The target was the ribosome maturation factor RimM from Balneolaceae.

Target sequence: MVRDANTSPFTAIGHIVRSHGLHGELKVQINPEFINNFESVSLVYLQNDRGDFYPRRINEIRTEGKGNSISFFAHFDSVADRNSADLLKNRSLYVENRVAEQIFEDPDADNESLLDFEVINDSGESLGLVIDVMDQGVQTLITVATTKGSLLIPVVDEYISDIDDQNQRIFCHNLEQLEGL

Starting minibinder sequence: SPLSPIRGDLEAMQEYFGRALGVTPEEFAEFKRRVAKARAENPGEPDHVVLDAVYERFWDEMAALKAQ

All structures and binding outcomes described here were computational predictions, and none was measured experimentally.

In the first step, mutating Asp9 to Ser in helix 1 of the binder made predicted binding fall sharply. The aspartate had formed a salt bridge with target Arg56 and hydrogen bonds to target Ser78 and the Arg57 backbone. Serine, being short and neutral, could not supply that charge pairing, although the variant could not be placed reliably enough to show what was lost. The starting sequence remained the working design.

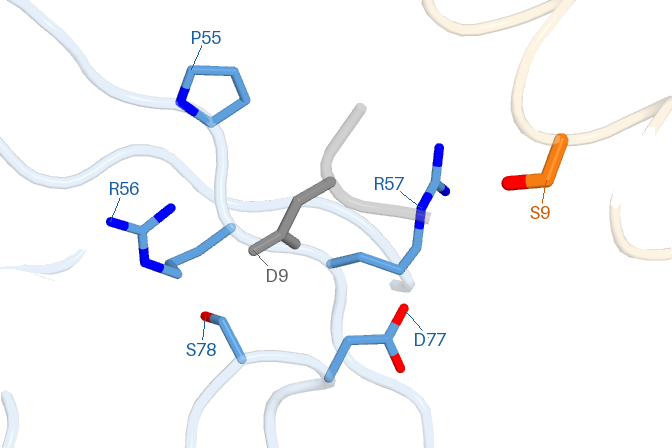
Asp9 to Ser, overlaid on the earlier pose near target Arg56, Arg57, Asp77 and Ser78, with the old side chain in gray, the new one in orange and target residues in blue. Throughout, dashed lines are the polar contacts of just the one model drawn; the text goes by what most predictions agree on, which may be fewer bonds.

The binder bearing Arg39 to Met in helix 2 and Pro46 to Ala in the following loop was predicted to engage the target more tightly than the working design. Position 39 had no lasting contact with the target in either form, and Ala46 rested against target Ser84 as the proline had. Elsewhere, binder Asp9 gained a backbone hydrogen bond to target Asp77, and binder Tyr16 reached target Pro55. Replacing the rigid proline may have let the binder settle differently, but neither mutation was tested alone. Both were carried forward.

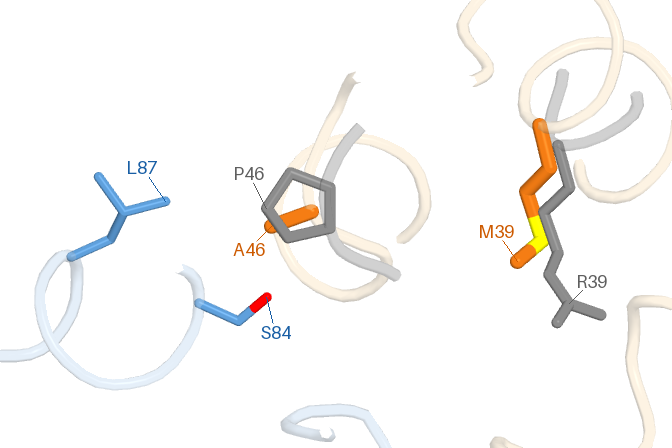
Pro46 to Ala and Arg39 to Met, with target Ser84 and Leu87.

The variant combining Pro5 to Arg in the N-terminal loop with Glu56 to Tyr in helix 3 was expected to be much less able to bind. Position 5 only grazed target Asp77, before and after. Tyr56 lay against target Asn48 and Tyr54 but gave up the glutamate's salt bridge to target Arg50, and the bridge between binder Asp9 and target Arg56 also disappeared. The new aromatic contact may have been poor compensation for the lost charge pairing, though the two mutations could not be separated. Neither was kept.

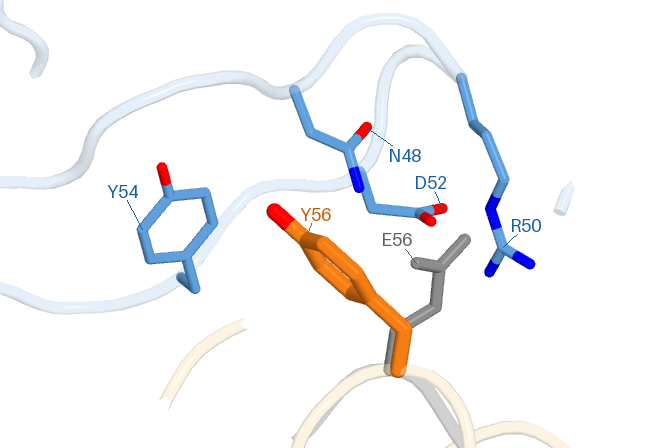
Glu56 to Tyr, with target Asn48, Arg50, Asp52 and Tyr54.

When Arg7 to Lys in helix 1 and Trp59 to Ala in helix 3 were set together against the working design, computed binding was far inferior. Arg7 had only brushed target Asp77, and Trp59 had made no persistent target contact, so the contacts did not explain the result. No dependable complex emerged. Lysine preserved the charge, whereas alanine removed a large ring that may have supported the binder's fold. The pair was discarded.

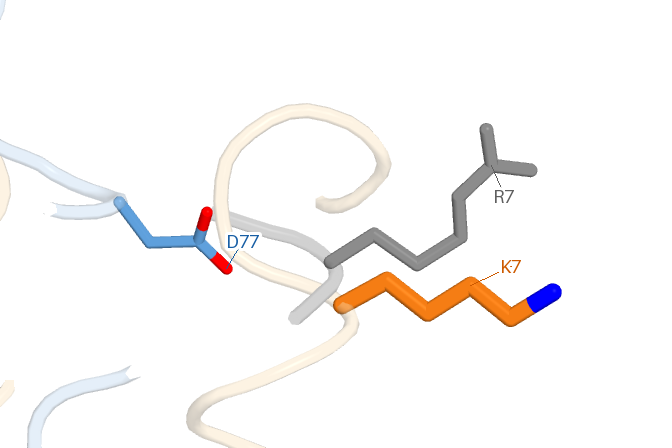
Arg7 to Lys, with target Asp77.

Asp9 to Ser, now made in the design carrying Met39 and Ala46, gave a binder predicted to be about equivalent to the working design. Ser9 lost the links to target Arg56 and Ser78 but kept the hydrogen bond to the Arg57 backbone. It also hydrogen-bonded to target Asp77, where the aspartate had faced a like charge. These effects may have offset each other here, and the contrast with the first step suggested that tolerance for serine depended on the rest of the binder. Asp9 was retained.

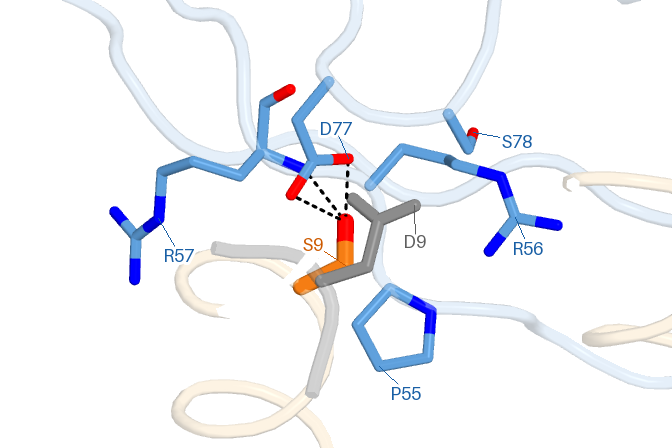
Asp9 to Ser, with target Pro55, Arg56, Arg57, Asp77 and Ser78.

When Trp59 to Ile was made alone in helix 3, predicted binding dropped steeply. The tryptophan had not been a regular part of the interface, and isoleucine made only glancing contact with target Arg50. However, binder Tyr16 and Tyr55 both lost contact with target Pro55, which binder Ala12 now met. Taken with the earlier alanine variant, this suggested that the bulky ring helped position the residues that did face the target. Trp59 stayed.

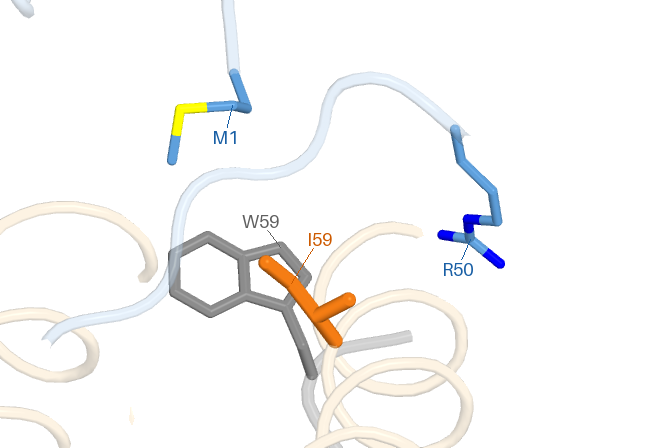
Trp59 to Ile, with target Met1 and Arg50.

The binder bearing Ala12 to Ser in helix 1 was modelled as engaging the target far less tightly than the working design. The alanine methyl group had sat against Leu43 on a target strand, and the variant had no well-defined binding position. A hydroxyl group was probably ill suited to this nonpolar spot, and serine also favors helices less than alanine does. The mutation was dropped.

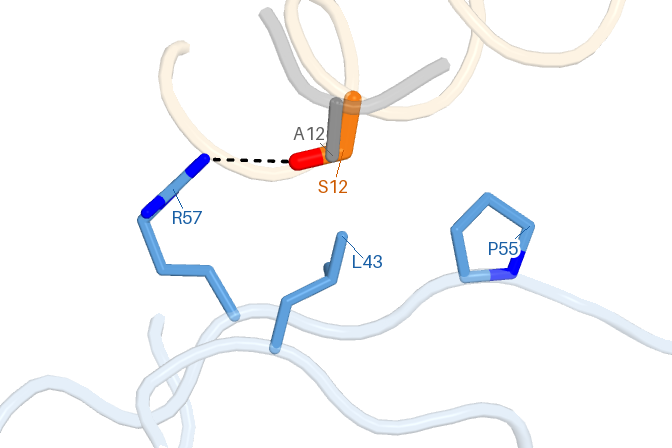
Ala12 to Ser, with target Leu43, Pro55 and Arg57.

The Met13 to Leu mutation, also in helix 1, was predicted to leave the binder much less able to bind. Methionine had lain against target Pro55, and the leucine variant could not be placed with certainty. Both residues are hydrophobic, so shape was the likelier cause: branched leucine may not have fitted where the longer, flexible methionine did. Met13 was kept.

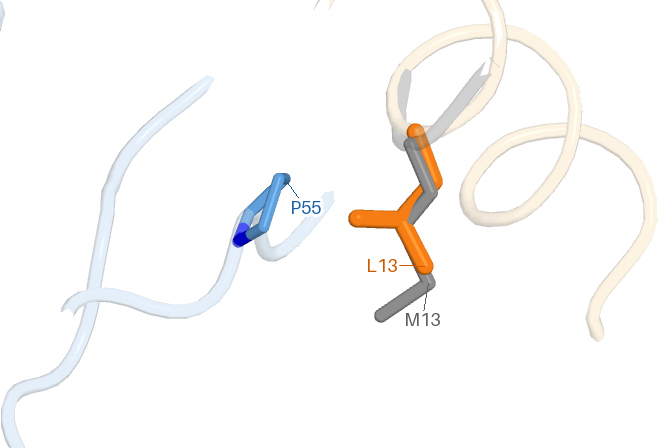
Met13 to Leu, overlaid on the earlier pose beside target Pro55.

The Glu45 to Lys variant, altered in the loop before helix 3, was compared with the working design, and its predicted binding was superior. Neither side chain held a consistent contact with the target, so the contacts offered no explanation. The charge reversal might have eased long-range repulsion from the acidic target or stabilized the binder's own loop. Lys45 joined Met39 and Ala46 in the working design.

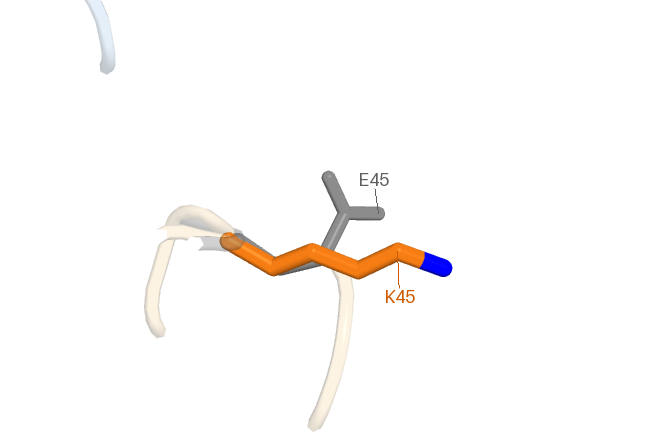
Glu45 to Lys, with no target residue near enough to be drawn.

Relative to this working design, Gly8 to Trp together with Ala12 to Met, both in helix 1, gave a far poorer predicted binder. Gly8 had made a backbone hydrogen bond to target Asp77, while Ala12 had contacted target Leu43. The calculation did not settle on a reliable complex. Either larger side chain could have crowded a closely fitting helix face, and neither was adopted.

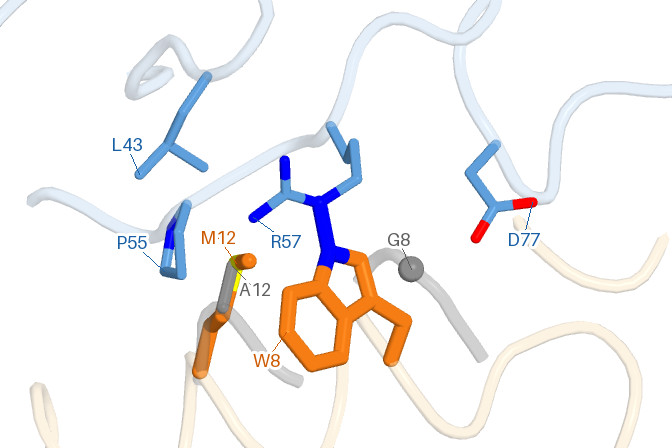
Ala12 to Met and Gly8 to Trp, with target Leu43, Pro55, Arg57 and Asp77.

With Met13 to Asp in helix 1 and Asp52 to Glu in helix 3, computed binding went down greatly. Met13 had covered target Pro55, and binder Asp52 had lain against target Tyr54 while forming a salt bridge with target Arg56. The variant's placement was uncertain. One mutation put a charge at a nonpolar contact and the other lengthened a salt-bridging side chain, so either could have been responsible. The working design was unchanged.

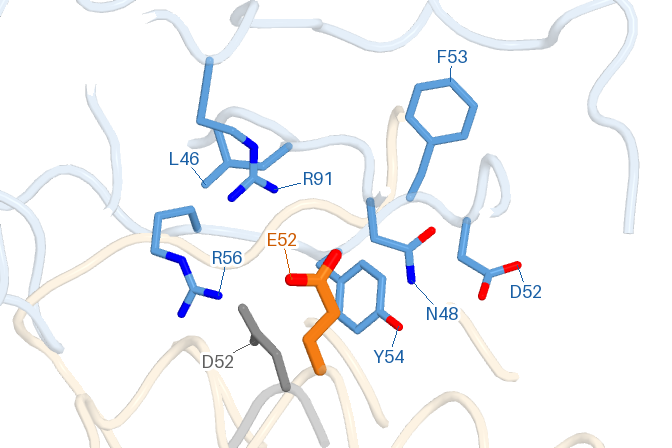
Asp52 to Glu, overlaid on the earlier pose, with target residues including Phe53, Tyr54, Arg56 and Arg91.

The binder bearing Ala12 to Glu in helix 1 and His48 to Thr in helix 3 was expected to hold the target much less tightly than the working design. Glu12 kept the contact with target Leu43 and formed a salt bridge with target Arg57, as did binder Glu11. His48, however, had nestled among target Val79, Ser84, Leu87 and Leu88 and hydrogen-bonded to the Ser84 backbone, whereas the smaller threonine only skimmed this region. Binder Asp9 also lost its bridge to target Arg56. The new charge pairs apparently did not make up for these losses, although blame could not be assigned to one mutation. Both were set aside.

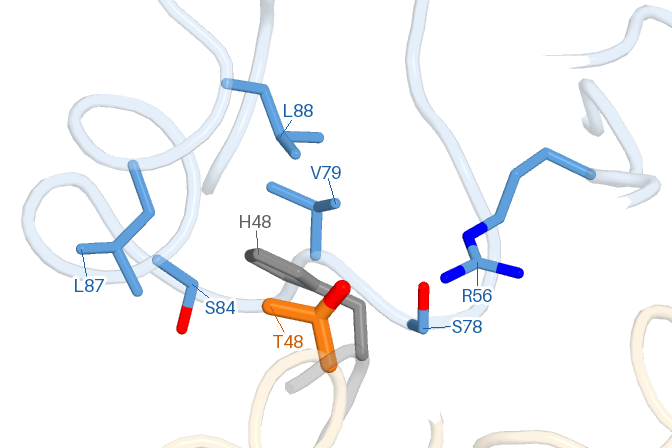
His48 to Thr, with target Val79, Ser84, Leu87 and Leu88 among the residues drawn.

The Arg19 to Gln mutation in helix 1 was predicted to leave the binder less able to bind, though the loss was not among the severe ones. Arginine had formed a salt bridge with target Glu96, and neutral glutamine found no stable partner. Binder Glu56 gained a hydrogen bond to target Asn48, which seemingly did not replace the charge pair. Arg19 was retained.

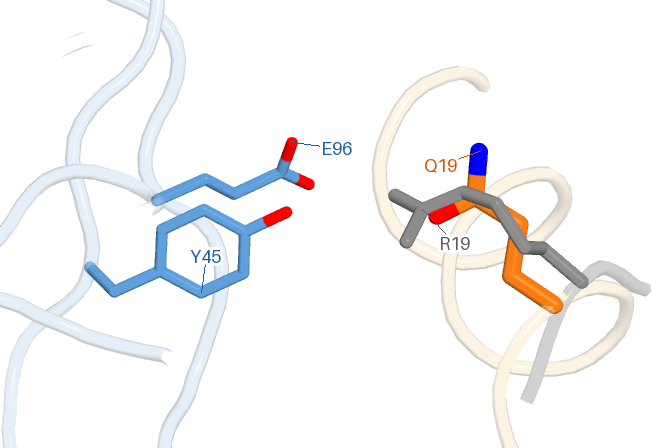
Arg19 to Gln, with target Tyr45 and Glu96.

Asp47 to Glu and Tyr55 to Glu, both in helix 3, were next tested against the working design, and modelled binding was far inferior. Asp47 had touched target Ser78. Tyr55 had rested on target Tyr54 and Pro55 and hydrogen-bonded to the Phe53 backbone. No trustworthy arrangement was obtained for the variant. Exchanging that ring for a carboxylate was the more drastic change, but its effect was not isolated. Neither mutation was carried forward.

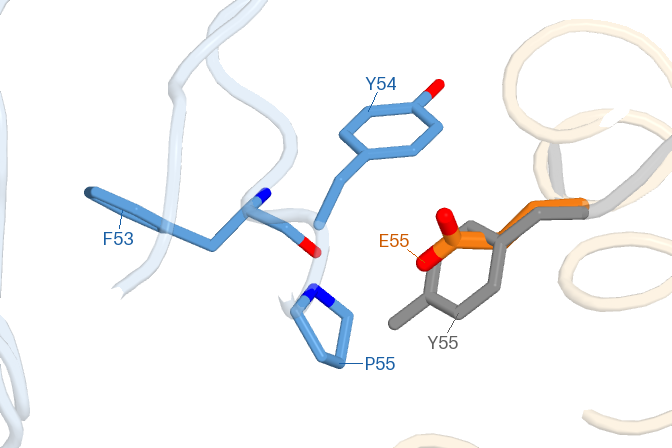
Tyr55 to Glu, overlaid on the earlier pose near target Phe53, Tyr54 and Pro55.

Relative to the working design, Tyr55 to Trp alone produced a much poorer predicted binder. Tryptophan still met target Tyr54 but lost both the contact with target Pro55 and the hydrogen bond to the Phe53 backbone. Binder Asp9 and Glu56 also lost packing against target Arg56 and Tyr54, respectively. An aromatic ring was evidently not enough, and the site appeared to suit the size and hydroxyl group of tyrosine, which was kept.

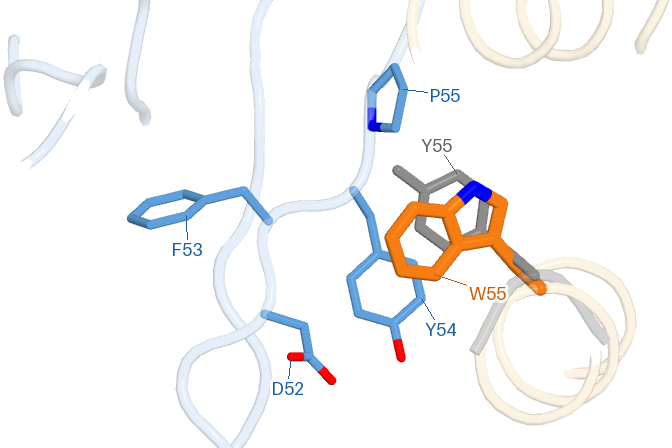
Tyr55 to Trp, with target Asp52, Phe53, Tyr54 and Pro55.

When binder Asp52 was mutated to Tyr in helix 3, predicted binding declined heavily. Tyrosine kept the contact with target Tyr54 and hydrogen-bonded to target Arg56 and the Pro55 backbone, but the salt bridge to Arg56 was gone. Binder Asp9, Ala12 and Asp47 lost packing against target Arg56, Leu43 and Ser78, respectively. As with the earlier glutamate variant, a side chain larger than aspartate may have disturbed the fit. The mutation was not kept.

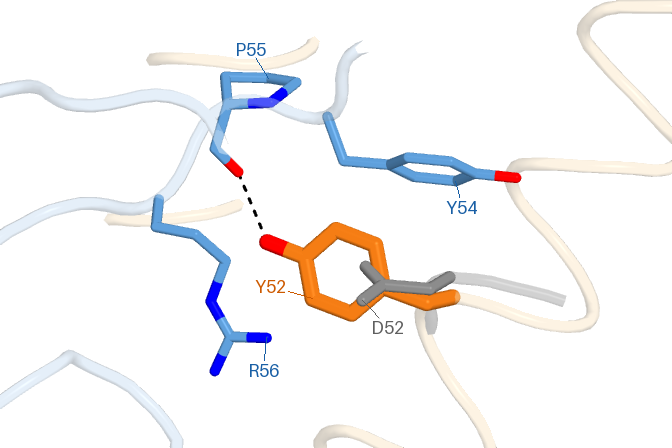
Binder Asp52 to Tyr, with target Tyr54, Pro55 and Arg56.

The best design overall carried Arg39 to Met, Glu45 to Lys and Pro46 to Ala. It was predicted to bind far better than the starting design, with a confidently modelled interface.

Final sequence: SPLSPIRGDLEAMQEYFGRALGVTPEEFAEFKRRVAKAMAENPGKADHVVLDAVYERFWDEMAALKAQ

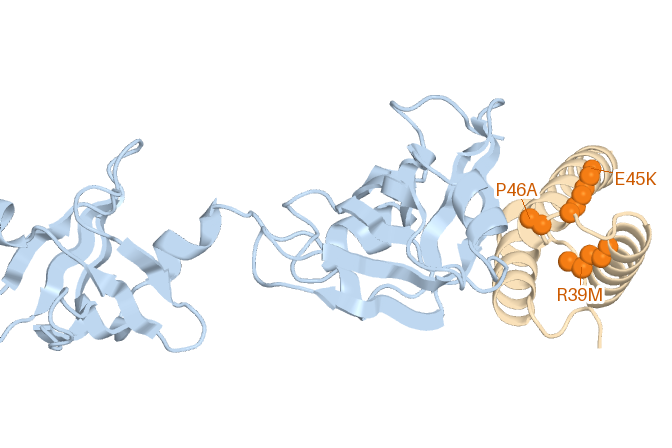
The whole final complex, with the target in pale blue, the binder in pale orange and the side chains that differ from the start as orange spheres.

The predictions favored a binder that laid helices 1 and 3 across the target strand containing Tyr54, Pro55 and Arg56. On helix 1, they favored a small nonpolar Ala12 against target Leu43, a flexible Met13 against target Pro55 and a positive Arg19 opposite target Glu96. Binder Tyr16, never varied, covered target Phe10, Tyr45 and Pro55. Binder Asp9 paired with target Arg56, although serine was tolerated there in one of two backgrounds.

On helix 3, the predictions favored a short acidic Asp52 facing target Arg56, Tyr55 with its hydrogen bond to the target backbone, and a bulky Trp59 that probably served as internal support. Binder His48 beside target Leu87 and Leu88, and binder Glu56 opposite target Arg50, also appeared worth keeping, though each was changed only alongside another mutation. The predictions disfavored adding bulk or polarity at close nonpolar contacts and trading salt bridges for aromatic rings. The predicted gains came from mutations at the edge of the interface or outside it, which left these central side chains in place.